# Substitutions in a nanobody designed against a DUF5082 protein

The target is a DUF5082 domain-containing protein from Clonostachys, or possibly one domain of it.

Target sequence: MASITQLQYTEQRLAEEIQTTENTMAESVRRRKKLNEDFWPRYAQMGRHTDAAQQAKQQFQDDLHRMIEVEVLMKKRKTKLDAELANVRIQLDFLQ

Starting nanobody (the binder), numbered sequentially along the chain: EVQLVESGGGLVQAGGSLRLSCVASGIILFNAAIAWYRQPPGNERDWVATIILDMISYADSVKGRFTVSRDNAKNTLYLQMNSLEPEDTATYYCWDDDKDIWGQGTLVTVSS

Predicted complex (target, then binder):
């Protein structure tokens, strides 16, 4: 059984990892929304059936998909970290 | 196949509000980039807004006055237009960007 001191250290480490994960997701969401806000006005001014417009749309879609994949991964990581932190807190409550 | 049907247009006084609908069939609206365009009388079609996933982009001329929303259960896109001005008079279309499919349009007339 881990000591109270070891559990308190682990609790703080997990809380910090959760915060970092949340910050990464929030940054990705902000960048994705900025990408979207910048793309559509520019795309509307291009000849929509031109090769340049089609390439810009493909690049936008590729960038968007990559950002969503990061967000999905960070959500899975946060779910795991939340469960680990909850378990550590249950152990601390039992010992205190 | 893919069909887009707009409705909700009509005559409204300046300063008034109107809500347009775009009912889609043959696609799932959430997965598609769907845009609102408008064509003023005697002019070319102007981009108004685009929705994709949880993201919406607006033309500067309508920001703060127009709001796009989506009802996934009804596969319907809405355009809420507030603080309408005579220059908002146009036929409004919804458009599927990837398939290059337009609806038939709905006429909005804003009187002064």
């Amino acid at each position: 059984m881990a000591s109270i001191t070891q559990l308190q250290y682990t609790e703080q480490r997990l809380a910090e990892e959760i915060q970092t994960t949340e910050n990464t997701m929030a940054e990705s969401v902000r960048r994705r929304k900025k990408l979207n806000e910048d793309f559509w006005p520019r795309y509307a001014q291009m000849g929509r059936h031109t090769d340049a417009a089609q390439q810009a749309k493909q690049q936008f879609q590729d960038d968007l998909h990559r950002m969503i994949e990061v967000e999905v991964l960070m959500k899975k990581r946060k779910t795991k970290l939340d469960a680990e932190l909850a378990n550590v807190r249950i152990q601390l409550d039992f010992l205190q | 196949e893919v069909q887009l049907v707009e409705s909700g247009g009509g005559l409204v006084q300046a300063g008034g509000s109107l809500r347009l609908s775009c009912v889609a069939s043959g696609i799932i609206l959430f997965n598609a980039a769907i845009a609102w365009y408008r064509q003023p009388p005697g002019n070319e079609r102007d981009w108004v807004a685009t929705i994709i996933l949880d993201m919406i982009s607006y033309a500067d001329s309508v920001k703060g006055r127009f709001t796009v929303s989506r009802d996934n259960a009804k596969n319907t896109l809405y355009l809420q237009m507030n603080s309408l001005e005579p220059e908002d008079t146009a036929t409004y279309y919804c458009w599927d960007d990837d398939k290059d499919i337009w609806g038939q349009g709905t006429l909005v007339t804003v009187s002064s």

All structures and effects on binding are estimates from a predictive model, and none has been measured.

## 1. Asp54Glu

Asp54, in the binder's CDR2 loop, forms a salt bridge with target Arg32 and is lengthened to glutamate. Predicted affinity is lower than for the starting design, which is retained. The mutant cannot be placed reliably on the target. Since the charge is conserved, the site may depend on the shorter reach of aspartate.

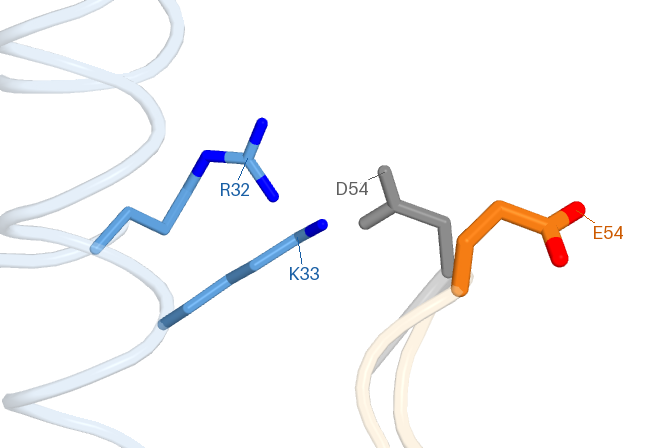
Asp54Glu beside target Arg32 and Lys33, with the old side chain in gray, the new one in orange and target residues in blue. Dashes in these pictures mark polar contacts in a single prediction; the text counts only contacts that most of the models share.

## 2. Ala33Ile

Ala33, in CDR1, rests against target Trp40 and is replaced by isoleucine. The substitution is predicted to be beneficial, and the mutant becomes the best design so far.

Ile33 keeps the Trp40 contact, and binder Ile52 now meets the same ring. In CDR3, Asp97 loses its contact with Trp40 and Asp100 its salt bridge to target Arg48. Fuller hydrophobic cover of the indole probably outweighs these losses.

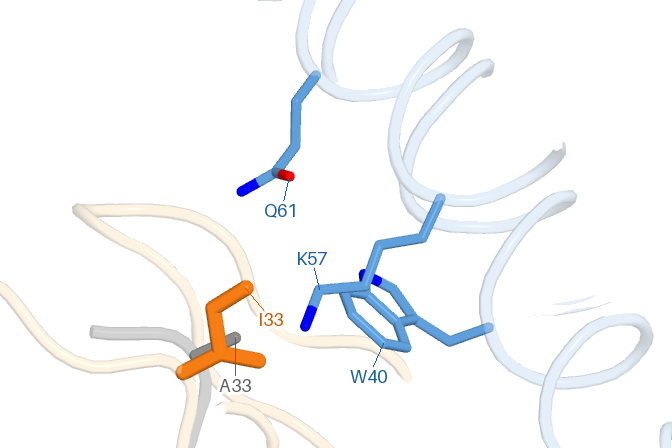
Ala33Ile with target Trp40, Lys57 and Gln61.

## 3. Ile33Val

Binder Ile33, which lies on target Trp40, is shortened by one carbon to valine. Predicted affinity is lower, so isoleucine stays. Valine still touches Trp40 but presumably fills the space beside it less completely, in line with the result for alanine.

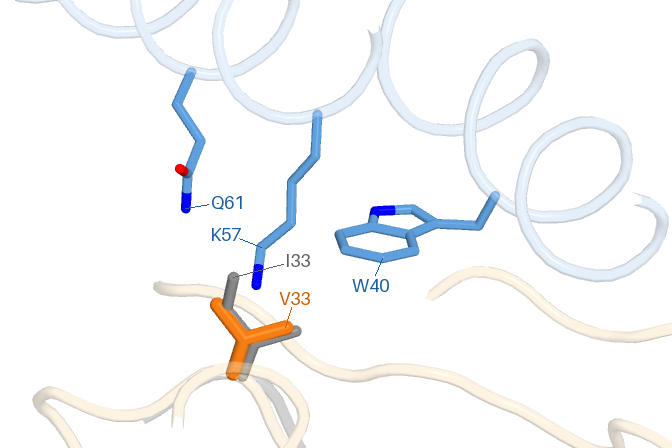
Ile33Val with target Trp40, Lys57 and Gln61.

## 4. Trp95Tyr, Asp97Thr and Asp100Gln

Three CDR3 residues change together. Trp95 lies against target Arg48, Asp97 contacts target Tyr43 and pairs with target Lys57, and Asp100 touches target His49. The combination is predicted to be strongly deleterious and is dropped.

No dependable model of the complex emerges. Removing the carboxylate that pairs with Lys57 and shrinking the ring against Arg48 are both plausible causes, but the substitutions cannot be judged separately.

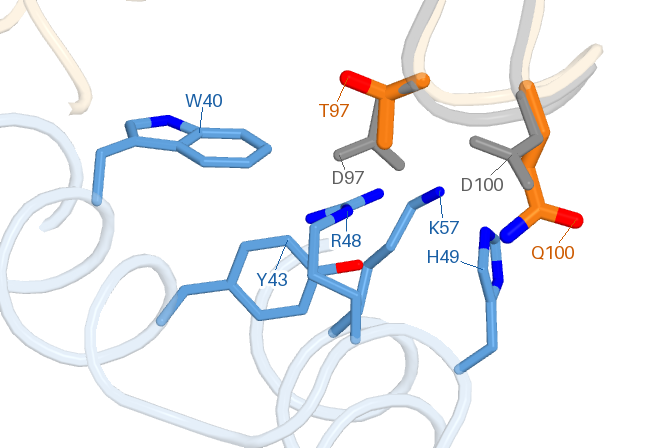
Asp97Thr and Asp100Gln laid onto the earlier design's pose, with target Trp40, Tyr43, Arg48, His49 and Lys57.

## 5. Leu53Ile and Asp54His

In CDR2, Leu53 grazes target Leu64 and Ile68, while Asp54 pairs with target Arg32. With isoleucine and histidine in their places, predicted affinity is lower, and neither is kept.

Neither new residue holds a lasting contact with the target. Histidine lacks the negative charge needed for the salt bridge, which may explain the decline, although the altered branching at position 53 could also contribute.

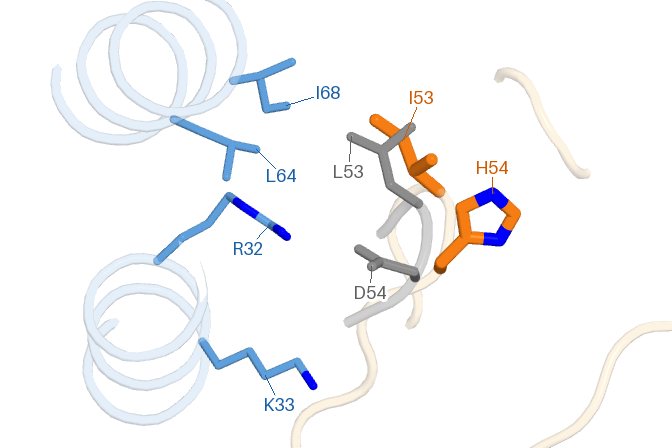
Asp54His and Leu53Ile with target Arg32, Lys33, Leu64 and Ile68.

## 6. Asp100Tyr

Asp100, in CDR3, touches target His49 and is exchanged for tyrosine. Predicted affinity is higher, making this mutant the best design so far.

Tyr100 retains the His49 contact and adds a hydrogen bond to target Gln54, while binder Asp97 gains a backbone hydrogen bond with target Lys57. The longer side chain probably helps by reaching a polar partner that aspartate does not. The charge may be dispensable because its salt bridge to Arg48 has already gone.

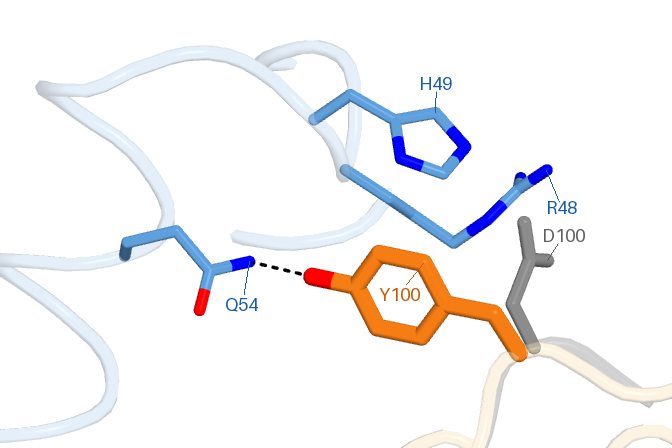
Asp100Tyr with target Arg48, His49 and Gln54.

## 7. Tyr58Phe

Tyr58, in CDR2, only brushes target Pro41, and phenylalanine removes its hydroxyl. The substitution is predicted to be neutral, and tyrosine is retained. Phe58 makes the same marginal contact, suggesting that the hydroxyl does little at the interface.

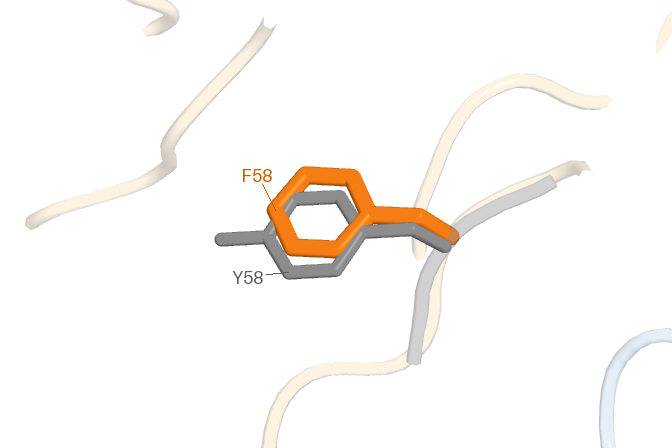
Tyr58Phe, with no target residue close enough to be drawn.

## 8. Leu53Gly, Asp54Gly and Ser57Asp

This mutant alters three CDR2 residues. Leu53 lightly touches target Leu64 and Ile68, Asp54 pairs with target Arg32, and Ser57 lies on target Trp40 while hydrogen bonding to the backbone of target Glu37. Predicted affinity is much lower, and the set is discarded.

The binder's position on the target becomes uncertain. The glycines remove the salt bridge and may loosen the loop, while aspartate puts a larger group close to the target helix. Any of these could be responsible.

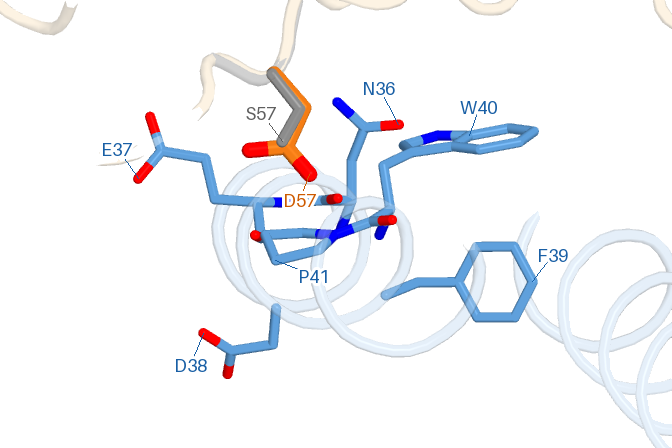
Ser57Asp laid onto the earlier design's pose, with target Asn36, Glu37, Asp38, Phe39, Trp40 and Pro41.

## 9. Ile52Trp and Ile56Thr

Both positions are in CDR2, where Ile52 contacts target Leu64 and Ile56 makes glancing contact with target Asn36. The pair is predicted to be beneficial and is carried forward in the best design so far.

Trp52 spreads across target Phe60, Gln61, Leu64 and His65, and Thr56 forms a backbone hydrogen bond with Asn36. Binder Ile33 now reaches target Lys57 and Gln61, and binder Ser57 packs against target Glu37, although binder Met55 leaves target Lys33. The broad indole seems well suited to this helical surface, but its contribution is not separated from that of the threonine.

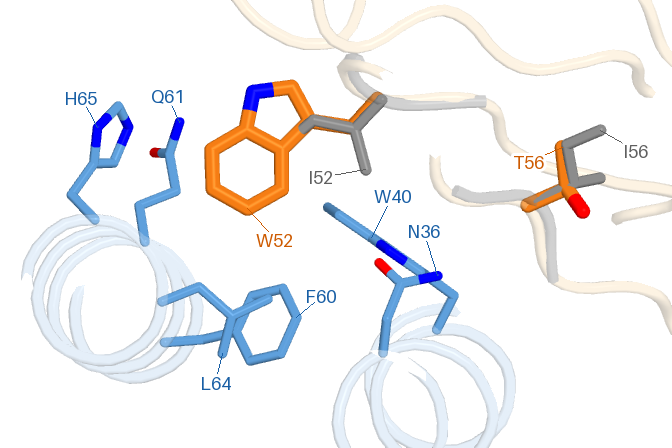
Ile52Trp and Ile56Thr with target Asn36, Trp40, Phe60, Gln61, Leu64 and His65.

## 10. Ser57Asp

Binder Ser57 sits against target Glu37 and Trp40 and hydrogen bonds to the Glu37 backbone. Here aspartate is introduced alone. The substitution is predicted to be strongly deleterious, so serine stays.

The model finds no convincing binding mode. Aspartate may be too large for this close approach to the helix, and it cannot donate a hydrogen bond as the serine hydroxyl does. This substitution could by itself account for the outcome of mutant 8.

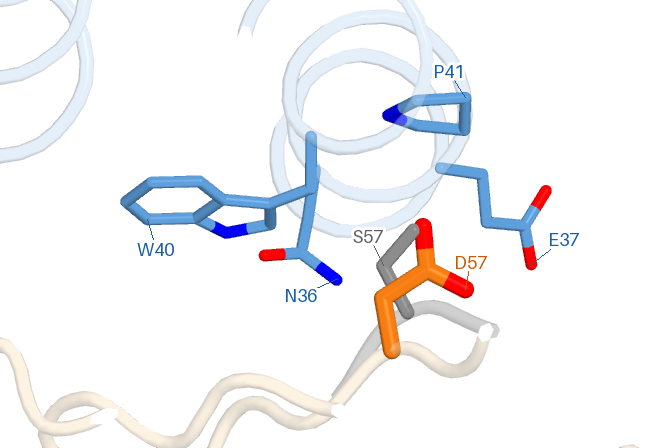
Ser57Asp with target Asn36, Glu37, Trp40 and Pro41.

## 11. Trp52His and Ser57Asn

Binder Trp52 covers target Phe60, Gln61, Leu64 and His65, and binder Ser57 nestles against target Glu37 and Trp40. With histidine and asparagine substituted, predicted affinity is far lower, and the best design so far is unchanged.

His52 retains only a faint contact with Leu64. Asn57 keeps the serine's contacts and adds a hydrogen bond to the backbone of target Asn36, but binder Thr56 loses its bond to that residue and binder Ile33 leaves target Lys57 and Gln61. Binder Met55 regains target Lys33, and binder Asp97 picks up target Trp40 and a salt bridge to Arg48. These gains apparently do not compensate for the smaller ring, for crowding at binder position 57, or for both.

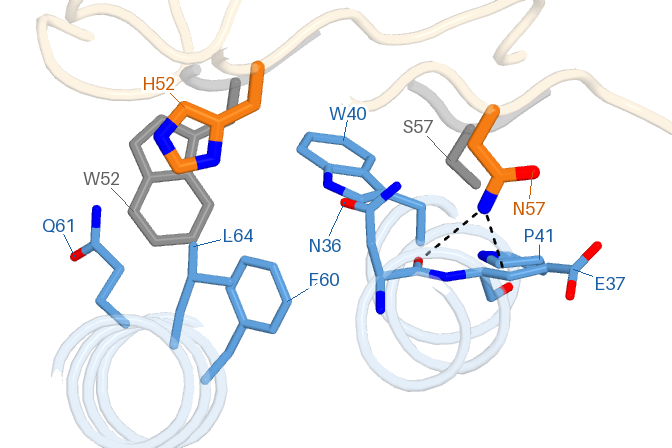
Ser57Asn and Trp52His with target Asn36, Glu37, Trp40, Pro41, Phe60, Gln61 and Leu64.

## 12. Phe30Glu

Phe30, in CDR1, has no persistent contact with the target and is changed to glutamate. Predicted affinity is essentially unchanged, and the substitution is not adopted. Glu30 also stays clear of the target, which probably explains the tolerance. Binder Tyr100 loses its contact with target His49 at no evident cost.

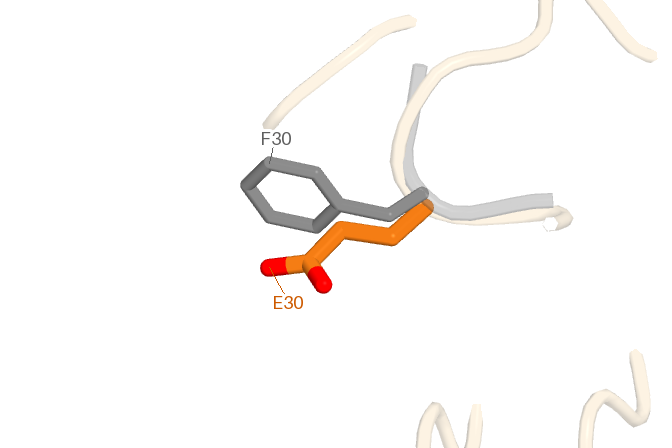
Phe30Glu, with no target residue near enough to be shown.

## 13. Asp98Arg

Asp98, in CDR3, forms a salt bridge with target Lys57, and arginine reverses its charge. The reversal is predicted to be deleterious and is rejected.

Arg98 only skims target Gln61. Binder Ile33 also loses contact with Lys57, and binder Tyr100 with target His49. The likely cause is the loss of the ion pair, with a positive group now occupying a position that faced the lysine.

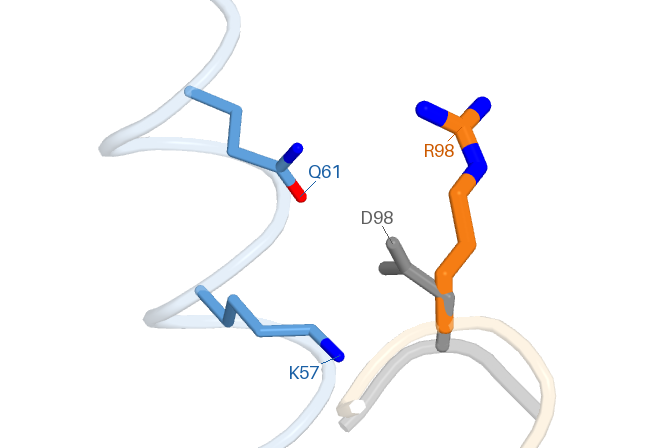
Asp98Arg with target Lys57 and Gln61.

## 14. Lys99Arg

Lys99, also in CDR3, makes no regular contact with the target. Its replacement by arginine is predicted to be neutral, and lysine remains. Arg99 likewise finds no partner, so a change that preserves the charge presumably has little to disturb.

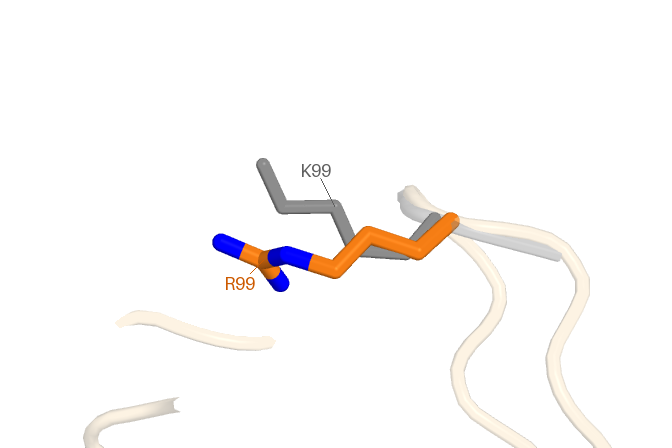
Lys99Arg, with no target residue within drawing range.

## 15. Ser57Asn

Asparagine alone now replaces binder Ser57, which contacts target Trp40 and Glu37 and bonds to the backbone of the latter. Predicted affinity is much lower, and serine is again kept.

The complex cannot be modelled with confidence. Asparagine is uncharged and can donate hydrogen bonds, so size is the more likely problem shared with aspartate. It also follows that the decline in mutant 11 cannot be assigned to His52 alone.

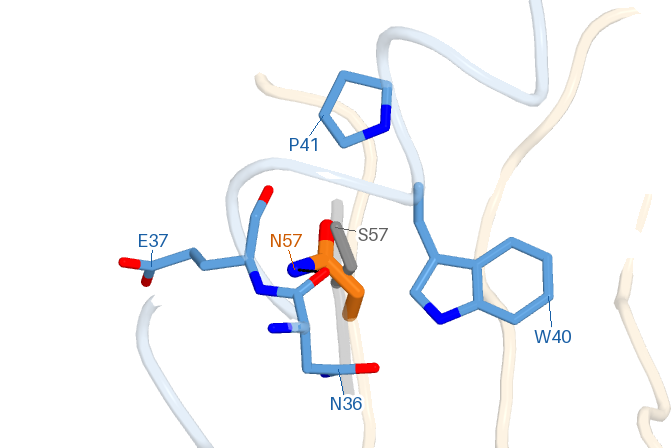
Ser57Asn with target Asn36, Glu37, Trp40 and Pro41.

## 16. Phe30Glu, Asp97Glu and Tyr100Lys

Phe30, in CDR1, lies away from the target. In CDR3, Asp97 packs against and hydrogen bonds to target Tyr43, and holds target Lys57 through a salt bridge and a backbone hydrogen bond. Tyr100 touches target His49 and bonds to target Gln54. Predicted affinity is higher for the triple mutant, which becomes the best design so far.

Glu97 preserves the aspartate's interactions and adds packing against target Trp40 and Lys57. Lys100 keeps the bond to Gln54 but leaves His49 and brings a like charge near target Lys57. Glu30 makes no steady contact. Elsewhere, binder Asp54 gains a salt bridge to target Lys33, binder Met55 packs against that lysine, and binder Asp98 bonds to target Gln61, while binder Ile33 loses target Lys57.

Because Phe30Glu alone is predicted to be neutral, the gain probably comes from CDR3. The extra reach of Glu97 is a plausible source, but it is not tested apart from Lys100.

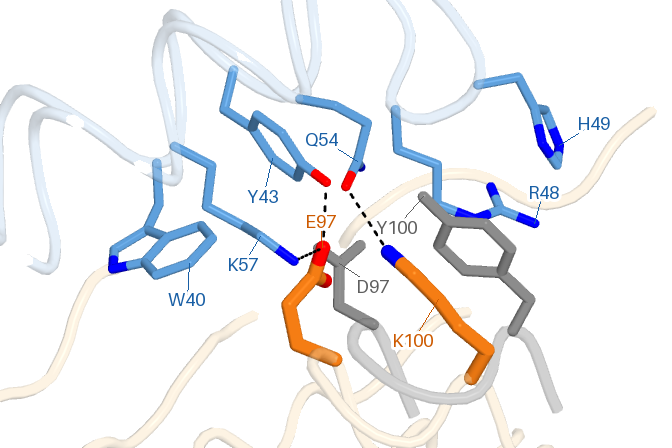
Asp97Glu and Tyr100Lys with target Trp40, Tyr43, Arg48, His49, Gln54 and Lys57.

## 17. Ser57Lys

Lysine replaces binder Ser57, which rests on target Glu37 and Trp40 and bonds to the Glu37 backbone. The substitution is predicted to be strongly deleterious and is not retained.

No reliable placement is obtained, even though lysine could in principle pair with Glu37. Acidic, neutral and basic replacements all fare poorly here, which points to a shortage of space.

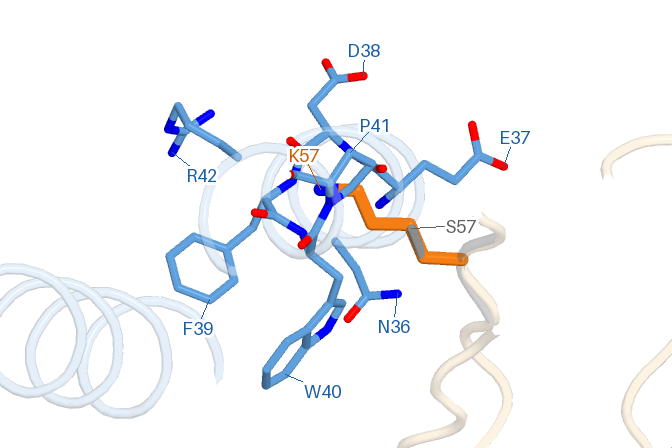
Ser57Lys laid onto the earlier design's pose, with target Asn36, Glu37, Asp38, Phe39, Trp40, Pro41 and Arg42.

## The final design

Mutant 16 is the best design overall, with a confidently modelled interface and a predicted affinity far higher than that of the starting nanobody. Relative to the start, it carries Phe30Glu, Ala33Ile, Ile52Trp, Ile56Thr, Asp97Glu and Asp100Lys.

Final sequence: EVQLVESGGGLVQAGGSLRLSCVASGIILENAIIAWYRQPPGNERDWVATIWLDMTSYADSVKGRFTVSRDNAKNTLYLQMNSLEPEDTATYYCWDEDKKIWGQGTLVTVSS

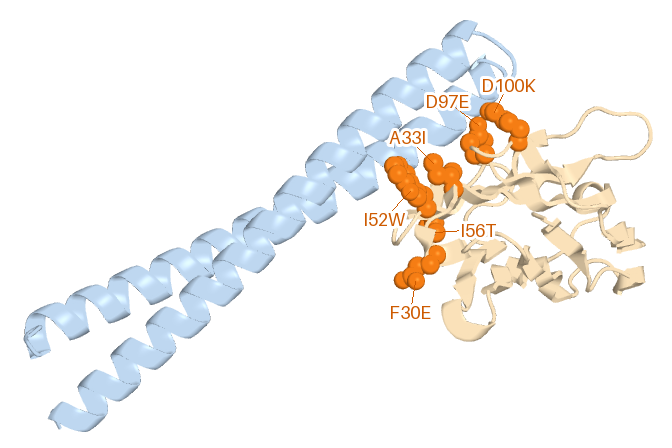
The final complex, with the target in pale blue, the binder in pale orange and the side chains that differ from the start as orange spheres.

## What the predictions favor

The predictions favor close packing around target Trp40, supplied by binder Ile33, Trp47, Thr50, Ser57 and Glu97. Isoleucine is preferred to alanine or valine at binder position 33, and position 57 appears to need the small hydroxyl side chain of serine. A large aromatic at binder position 52 suits the surface formed by target Phe60, Gln61, Leu64 and His65, although its gain is seen only together with Thr56. Binder Met55 packs between target Arg32, Lys33, Asn36 and Leu64, and binder Trp95 and Trp102 lie against target Arg48, but none of these is varied alone.

Acidic side chains are favored opposite the target's basic residues: binder Asp54 for Arg32 and Lys33, and binder Glu97 and Asp98 for Lys57. Binder position 100 accepts tyrosine or lysine, both long enough to hydrogen bond to target Gln54. Binder positions 30, 58 and 99 seem tolerant, with little to gain from the substitutions tried.

The changes to avoid in the binder are enlarging Ser57, shrinking Ile33, lengthening Asp54, and removing or reversing the negative charges that face target Arg32 and Lys57.